User: A glutamate in one strand of the target has tyrosine, arginine, leucine, tryptophan and lysine side chains of a nanobody gathered around it. The target is the toxin component of a Treponema toxin-antitoxin system, or possibly one domain of it.

Target sequence: MMVVHGKFEWDSNKNEINIKKHGLSFDAILEVFNDPYFIEKIDIEHSTLKEERLIGIGSLNGFVIITIVYTERDRTRLISSRLATKKEEAFYYEQRKNFNC

Starting nanobody: EVQLVESGGGLVQPGGSLRLSCAASGVTLRIYGMGWFRQAPGKGREFVATHRTLSEIARTNYADSVKGRFTISRDNAGNSVYLQMNSLRAEDTAVYYCLFVLTDSPSSWKKYFYWGQGTQVTVSS

Backbone model:
């Protein structure tokens, strides 16, 4: 079942899987998209001709770094989310240095 | 070579408005994002507004201190970014820097950061 939450949406079944796998509910991580240092790219390996997937890395309220897989439609559709790996976290902070010139 | 030219700063009374502009030239890579940061005397550079354009649906973020008063926008026909600043307050006094972030591929993590030289905004009665 599709859940709609403002500018965001997700499949309720995928949210349940994400909670079991990663301990994160999609509604709890939406503020990560407001991180001014959020960094993203197109996930070419998992994109199809009909659906372009993105992967992003951002901070949740300054305490944890989150990795998100999503697609853009009329709303942002969340697909999965987890705590960033140590490598992803290090990359995020290295890129963040570019904002503090 | 990428060059950024900022303009529109100046002296304004509290409650007034200014519109900042930043024009980029020499852009040969894809624009990933654009933004505005500011630095007040004796303080670090702080986030004001950003606009990411990698996906078809752009994403815009504002610092809490400027939400509802400032608006970031862009010129889709050119490489320009704007900051409309309304209801200005003394605490908005700072040097404002534009930021362009480029990428050589939308599927690459690699980003290239380019900063303007800054434009002074002074809000004083």
């Amino acid at each position: 079942m599709m859940v709609v939450h403002g500018k965001f949406e997700w499949d309720s079944n995928k949210n349940e899987i994400n909670i079991k796998k990663h301990g994160l509910s999609f509604d709890a991580i939406l503020e990560v998209f407001n991180d001014p240092y959020f960094i993203e790219k197109i996930d070419i390996e998992h994109s199809t001709l009909k659906e372009e997937r993105l992967i992003g890395i951002g901070s949740l309220n300054g305490f944890v770094i989150i990795t998100i897989v999503y697609t853009e439609r009329d709303r942002t559709r969340l697909i999965s989310s987890r705590l960033a790996t140590k490598k992803e976290e290090a990359f995020y902070y290295e890129q963040r240095k570019n904002f503090n010139c | 070579e990428v060059q950024l030219v900022e303009s529109g700063g100046g002296l304004v009374q509290p409650g007034g408005s200014l519109r900042l502009s930043c024009a980029a030239s020499g852009v040969t890579l894809r624009i990933y994002g654009m933004g505005w940061f500011r630095q007040a005397p004796g303080k670090g550079r702080e986030f004001v507004a950003t606009h990411r354009t990698l996906s078809e649906i752009a994403r815009t973020n504002y610092a809490d201190s400027v939400k509802g008063r400032f608006t970031i926008s862009r010129d889709n026909a050119g490489n320009s970014v704007y900051l409309q600043m309304n209801s200005l307050r003394a605490e908005d006094t700072a040097v404002y820097y534009c930021l362009f972030v480029l990428t050589d591929s939308p599927s690459s993590w690699k980003k290239y950061f380019y900063w303007g030289q800054g434009t002074q905004v002074t809000v004083s009665s």

How does this binder sit?

Expert: That glutamate is target E40, with residues numbered sequentially along each chain rather than by an antibody scheme. CDR1 and CDR2 meet its strand, and CDR2 also reaches target E72. CDR3 runs along target I39 to I44 and on to the helical residues F91, N98 and F99, while the framework covers target P36 and Y37. All structures and outcomes here come from computed models and their interface scores, not from experiments.

User: What does G33→L do in the binder's CDR1, where the glycine has no stable contact with the target?

Expert: Predicted affinity increases, and this variant becomes the parent sequence for further mutations. The leucine has no stable contact either, so the reason is unclear. Replacing a flexible glycine may steady the loop beside binder Y32.

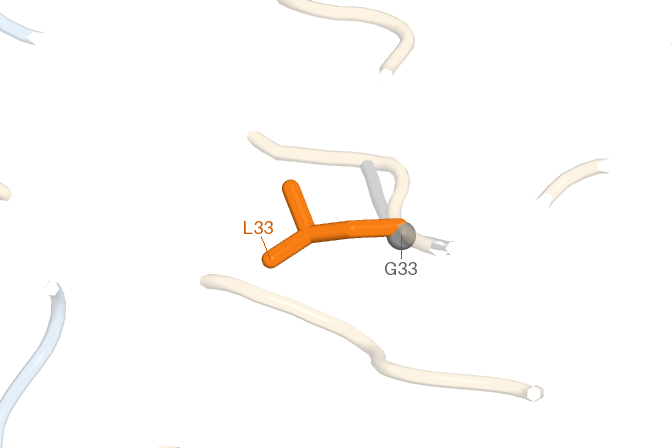
G33→L, with no target residue near enough to draw; close-ups show the old side chain in gray, the new one in orange and target residues in blue. In every panel, a dashed line is a polar contact in that particular model; only those that persist from model to model count as bonds in the text.

User: Binder K111 in CDR3 rests against target I39 and hydrogen-bonds to the backbone of E40. What about K111→H?

Expert: Predicted binding is essentially unchanged, so lysine stays. Histidine keeps the I39 contact and trades the backbone bond for one to target Q95, which may compensate. Binder R52 also exchanges its E40 salt bridge for bonds to the backbone of target P36 and F38.

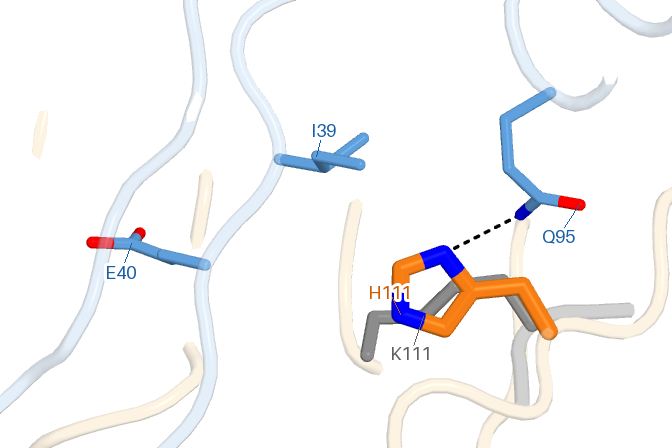
K111→H with target I39, E40 and Q95.

User: Binder R52 in CDR2 lies against target F38 and forms a salt bridge with E40. How does R52→V fare?

Expert: It is predicted to be tolerated, with no gain, and is not kept. Valine only grazes E40, but binder R59 takes over the salt bridge while giving up a hydrogen bond to target T76. The glutamate seems able to accept either arginine as its partner.

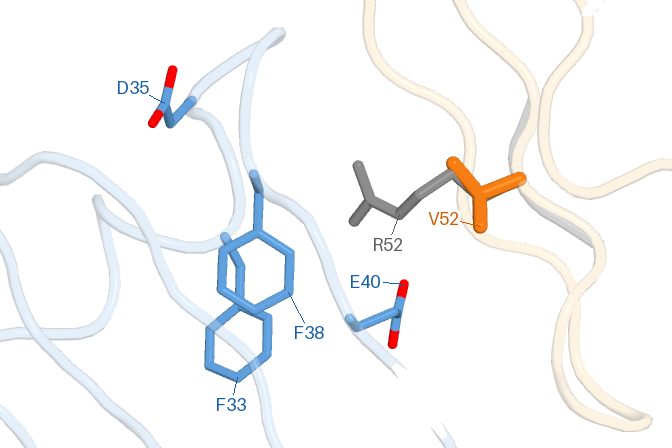
R52→V with target F33, D35, F38 and E40.

User: And T53→I, at the neighbouring binder position, which makes no lasting target contact?

Expert: The modelled interface improves, and I53 joins the parent sequence. The isoleucine itself stays off the target, but its neighbours adjust: binder R52 leans on target E40, binder L54 meets target L54, and binder S55 hydrogen-bonds to target E52. Binder Y32 loses its bond to the target F38 backbone. The bulkier side chain may help by reseating CDR2.

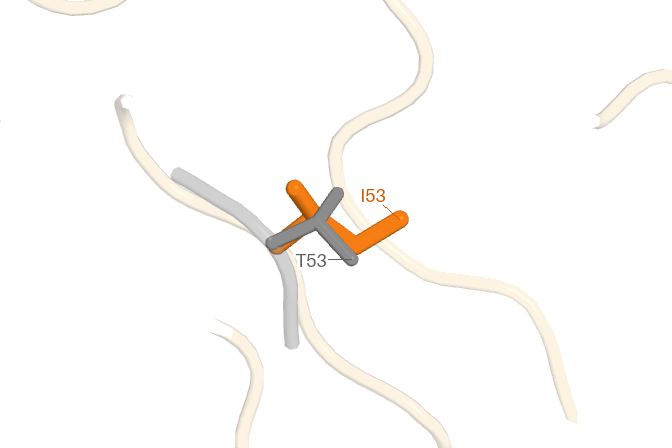
T53→I, with no target residue close enough to show.

User: Binder T103 in CDR3 also lacks a stable contact. What happens with T103→Q?

Expert: The variant is about level by the score and is set aside. Glutamine finds no partner, and the contact between the two L54 residues lapses. One polar side chain probably serves as well as the other here.

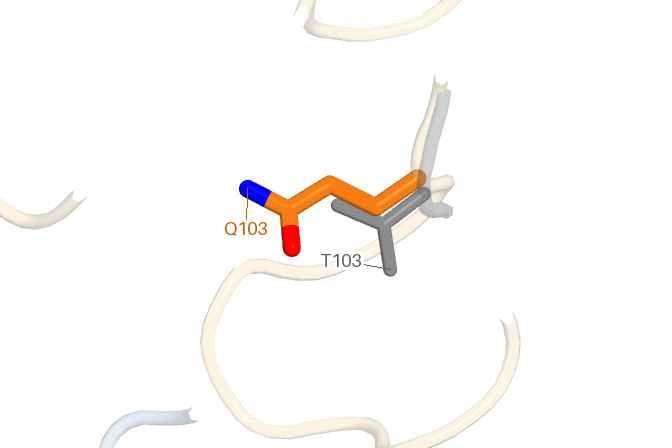
T103→Q, with no target residue in drawing range.

User: In CDR3, binder W109 touches target I39, E40, K41, I55, I57 and F91, K111 holds I39 and the E40 backbone, and F113 lies on N98 and F99. What of W109→L + K111→L + F113→T?

Expert: Predicted binding is far weaker, and the parent sequence stands. The model gives no reliable placement for the binder, so new contacts cannot be read. Removing two aromatic side chains and a hydrogen-bond donor plausibly strips away much of CDR3's grip, though the loss cannot be divided among them.

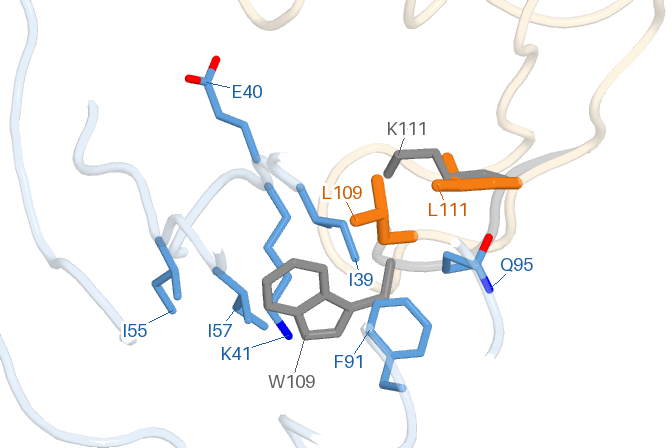
W109→L and K111→L with target I39, E40, K41, I55, I57, F91 and Q95.

User: What if the binder lysine contacting target I39 and the E40 backbone changes alone, as K111→R?

Expert: Predicted affinity holds steady, and lysine remains. Arginine reproduces both interactions, probably because it too offers a long aliphatic stem tipped with hydrogen-bond donors.

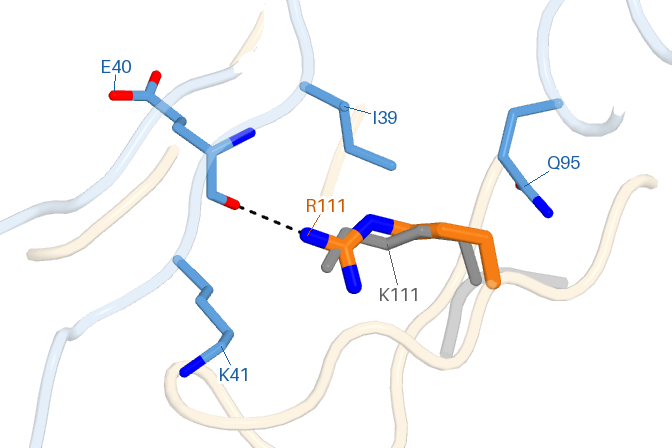
K111→R with target I39, E40, K41 and Q95.

User: How about F113→L alone, replacing the binder ring that sits against target N98 and F99?

Expert: The modelled interface deteriorates sharply, so phenylalanine is retained. Leucine still touches both residues, and the list of partners therefore does not explain the drop. A broad, flat ring may fit against F99 in a way that a smaller, branched side chain cannot.

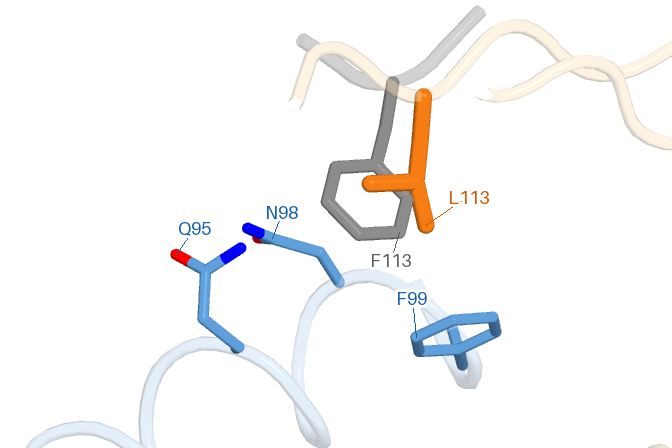
F113→L with target Q95, N98 and F99.

User: What does K111→T do, given the binder lysine's contacts with target I39 and the E40 backbone?

Expert: It is predicted to be severely damaging and is dropped. Threonine hydrogen-bonds to target Q95 but loses both original interactions. Histidine also reaches Q95 while keeping its I39 contact, which suggests that threonine is too short to cover the isoleucine and that the Q95 bond alone is not enough.

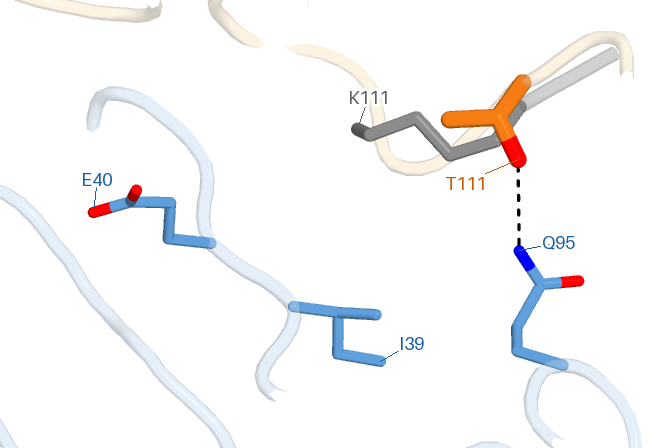
K111→T with target I39, E40 and Q95.

User: Binder E56 in CDR2 has no persistent target contact. What about E56→I?

Expert: The score shows no real difference, and the parent sequence is unchanged. Isoleucine makes no stable contact either, so exchanging a charge for a hydrophobic group here seems to matter little on its own.

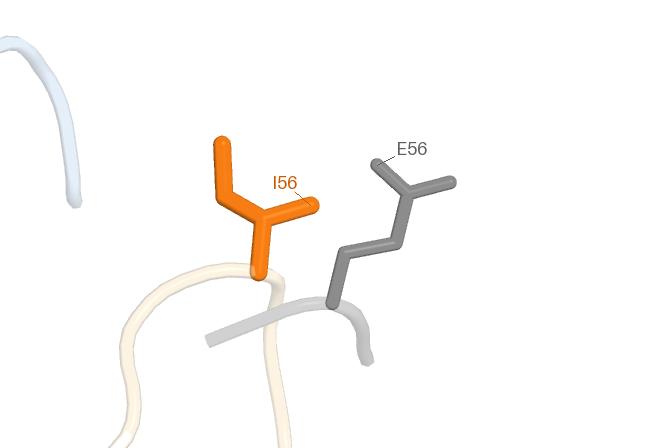
E56→I, with no target residue near enough to draw.

User: Binder Y32 touches target E40 and bonds to its backbone, binder L33 brushes target F99, and binder S55 hydrogen-bonds to target E52. How does Y32→F + L33→I + S55→T compare?

Expert: This variant is inferior by the score and is not carried forward. Binder F32 still touches E40 but has no hydroxyl for the backbone bond. Binder I33 settles against F99, and T55 meets target L54 instead of bonding to E52. Binder K111 also slips off target I39. The lost hydrogen bonds are a plausible cause, but no mutation is isolated.

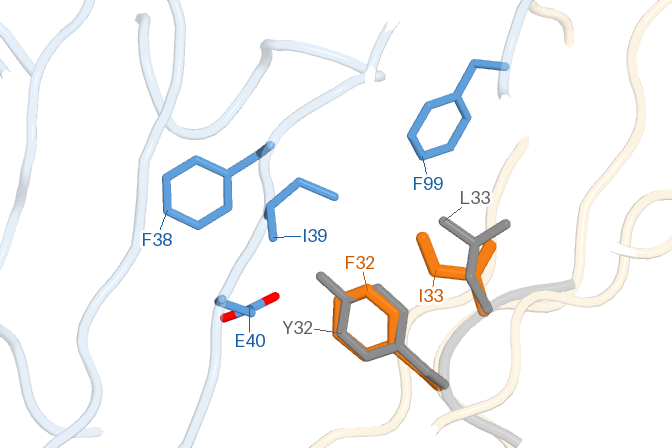
Y32→F and L33→I with target F38, I39, E40 and F99.

User: Binder S108 in CDR3 only skims target K41. What comes of S108→T?

Expert: The mutation is predicted to be neutral, and serine stays. Threonine skims K41 just as lightly, so its extra methyl group apparently finds little to bury.

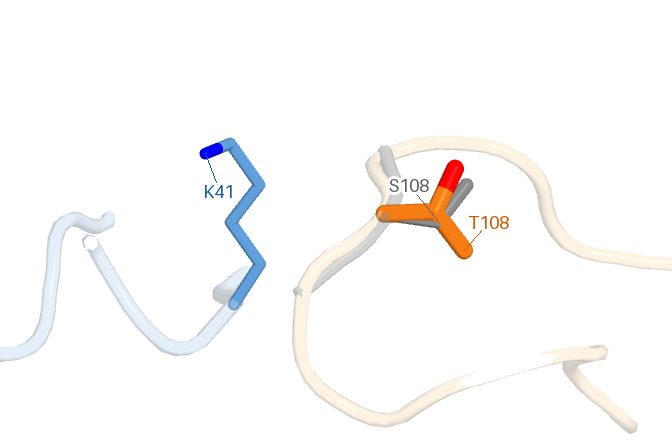
S108→T with target K41.

User: In CDR2, binder L54 nestles against target E40, K41, I42 and L54. What about L54→I?

Expert: Predicted binding is about the same, and leucine is kept. Isoleucine loses I42 but holds the other contacts, suggesting that this patch accepts either shape of medium-sized hydrophobic side chain.

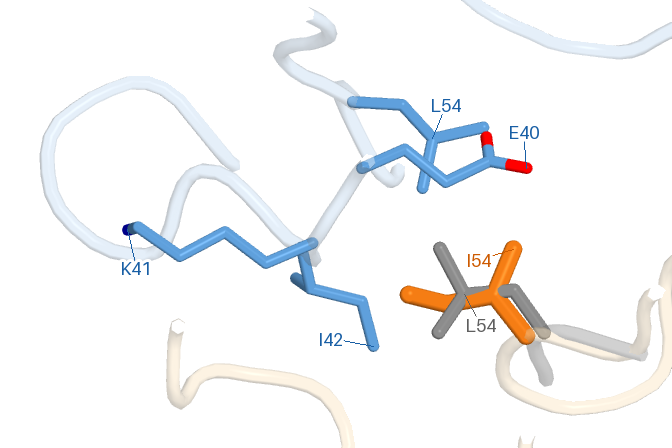
Binder L54→I with target E40, K41, I42 and L54.

User: Binder R59 touches target F33, pairs with E72 and hydrogen-bonds to T76. Binder S108 grazes target K41, and W109 spans target I39 to K41, I55, I57 and F91. What happens with R59→Y + S108→T + W109→R?

Expert: Predicted affinity decreases steeply, and the variant is discarded. No trustworthy binding pose emerges. Since S108→T alone is neutral, suspicion falls on the other two: tyrosine cannot form the E72 salt bridge, and arginine brings a charge to a largely hydrophobic patch. Their separate effects are unknown.

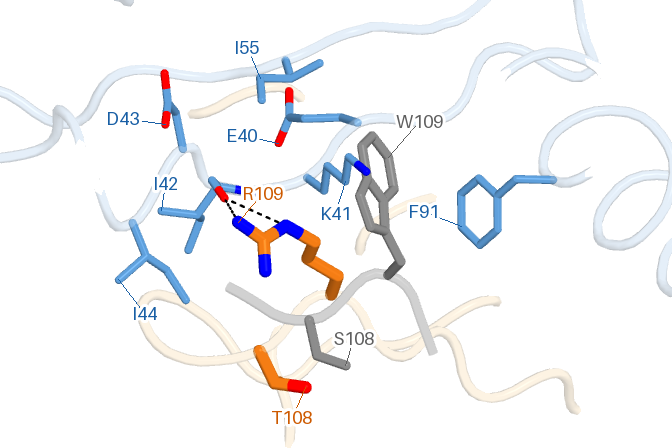
W109→R and S108→T with target E40, K41, I42, D43, I44, I55 and F91.

User: Binder L29, E56 and S105, one in each CDR, all lack stable target contacts. What does L29→F + E56→I + S105→E do?

Expert: The combination is predicted to be advantageous, and all three enter the parent sequence. Binder F29 and E105 stay off the target. Binder I56 now lies against target E72, both it and binder I57 hydrogen-bond to E72 through their backbones, and that I57 also reaches target R75. Binder Y32 regains its bond to the target F38 backbone. Because E56→I alone changes little, the gain seems to need at least one of the other mutations, perhaps through altered loop conformations.

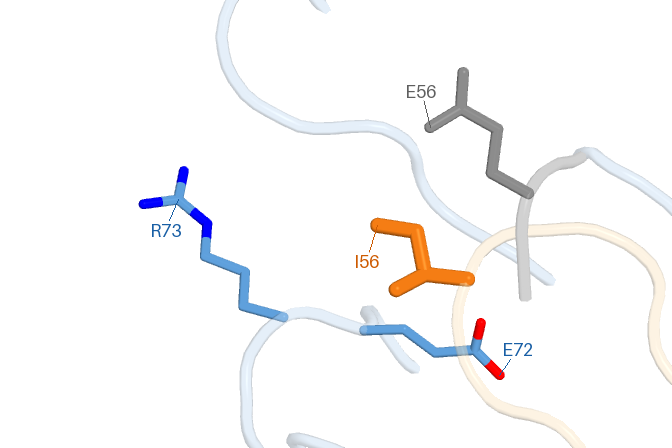
E56→I with target E72 and R73.

User: In this parent sequence, binder K111 still contacts target I39 and the E40 backbone. How does K111→H fare here?

Expert: Predicted binding is weaker, so lysine is retained. Histidine touches I39, but this time no bond to target Q95 replaces the lost backbone bond. That may explain why a mutation tolerated in one background is costly in another.

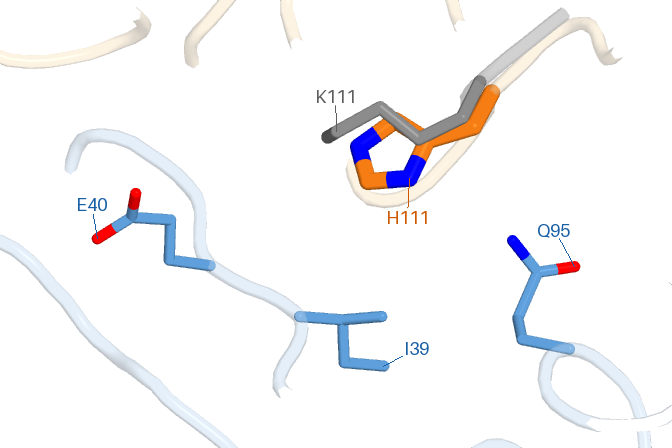
K111→H with target I39, E40 and Q95.

User: Which design is best overall?

Expert: The binder carrying L29→F + G33→L + T53→I + E56→I + S105→E is far superior to the start by the score, and its interface is modelled with confidence.

Final sequence: EVQLVESGGGLVQPGGSLRLSCAASGVTFRIYLMGWFRQAPGKGREFVATHRILSIIARTNYADSVKGRFTISRDNAGNSVYLQMNSLRAEDTAVYYCLFVLTDEPSSWKKYFYWGQGTQVTVSS

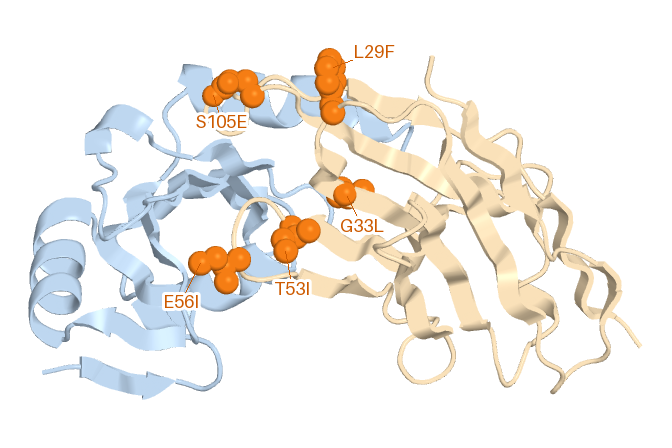
The final complex, with the target in pale blue, the binder in pale orange and side chains that differ from the start as orange spheres.

User: What does this target want from a binder?

Expert: The predictions favor aromatic cover for its hydrophobic surfaces. Binder F113 against target N98 and F99 is the clearest case, since even leucine is a poor substitute. Binder W109 fills the patch around target I39, I55, I57 and F91 and looks central, although it is only replaced alongside other mutations.

Along the target's E40 strand, they favor hydrogen bonds to the backbone. Binder position 111 suits lysine or arginine, long enough to cover I39 and reach the E40 backbone, and the hydroxyl of binder Y32 probably helps too. Leucine or isoleucine serves at binder position 54. Target E40 and E72 pair with binder R52 and R59, though R52 is replaceable, apparently because R59 can step in.

The predicted gains come from positions that begin without stable contacts: leucine at binder 33, isoleucine at 53, and F29, I56 and E105 as a group. These may work by shaping the loops. The changes to avoid are shrinking binder F113, putting a short side chain at 111, relying on histidine there, and removing W109 together with other contact residues.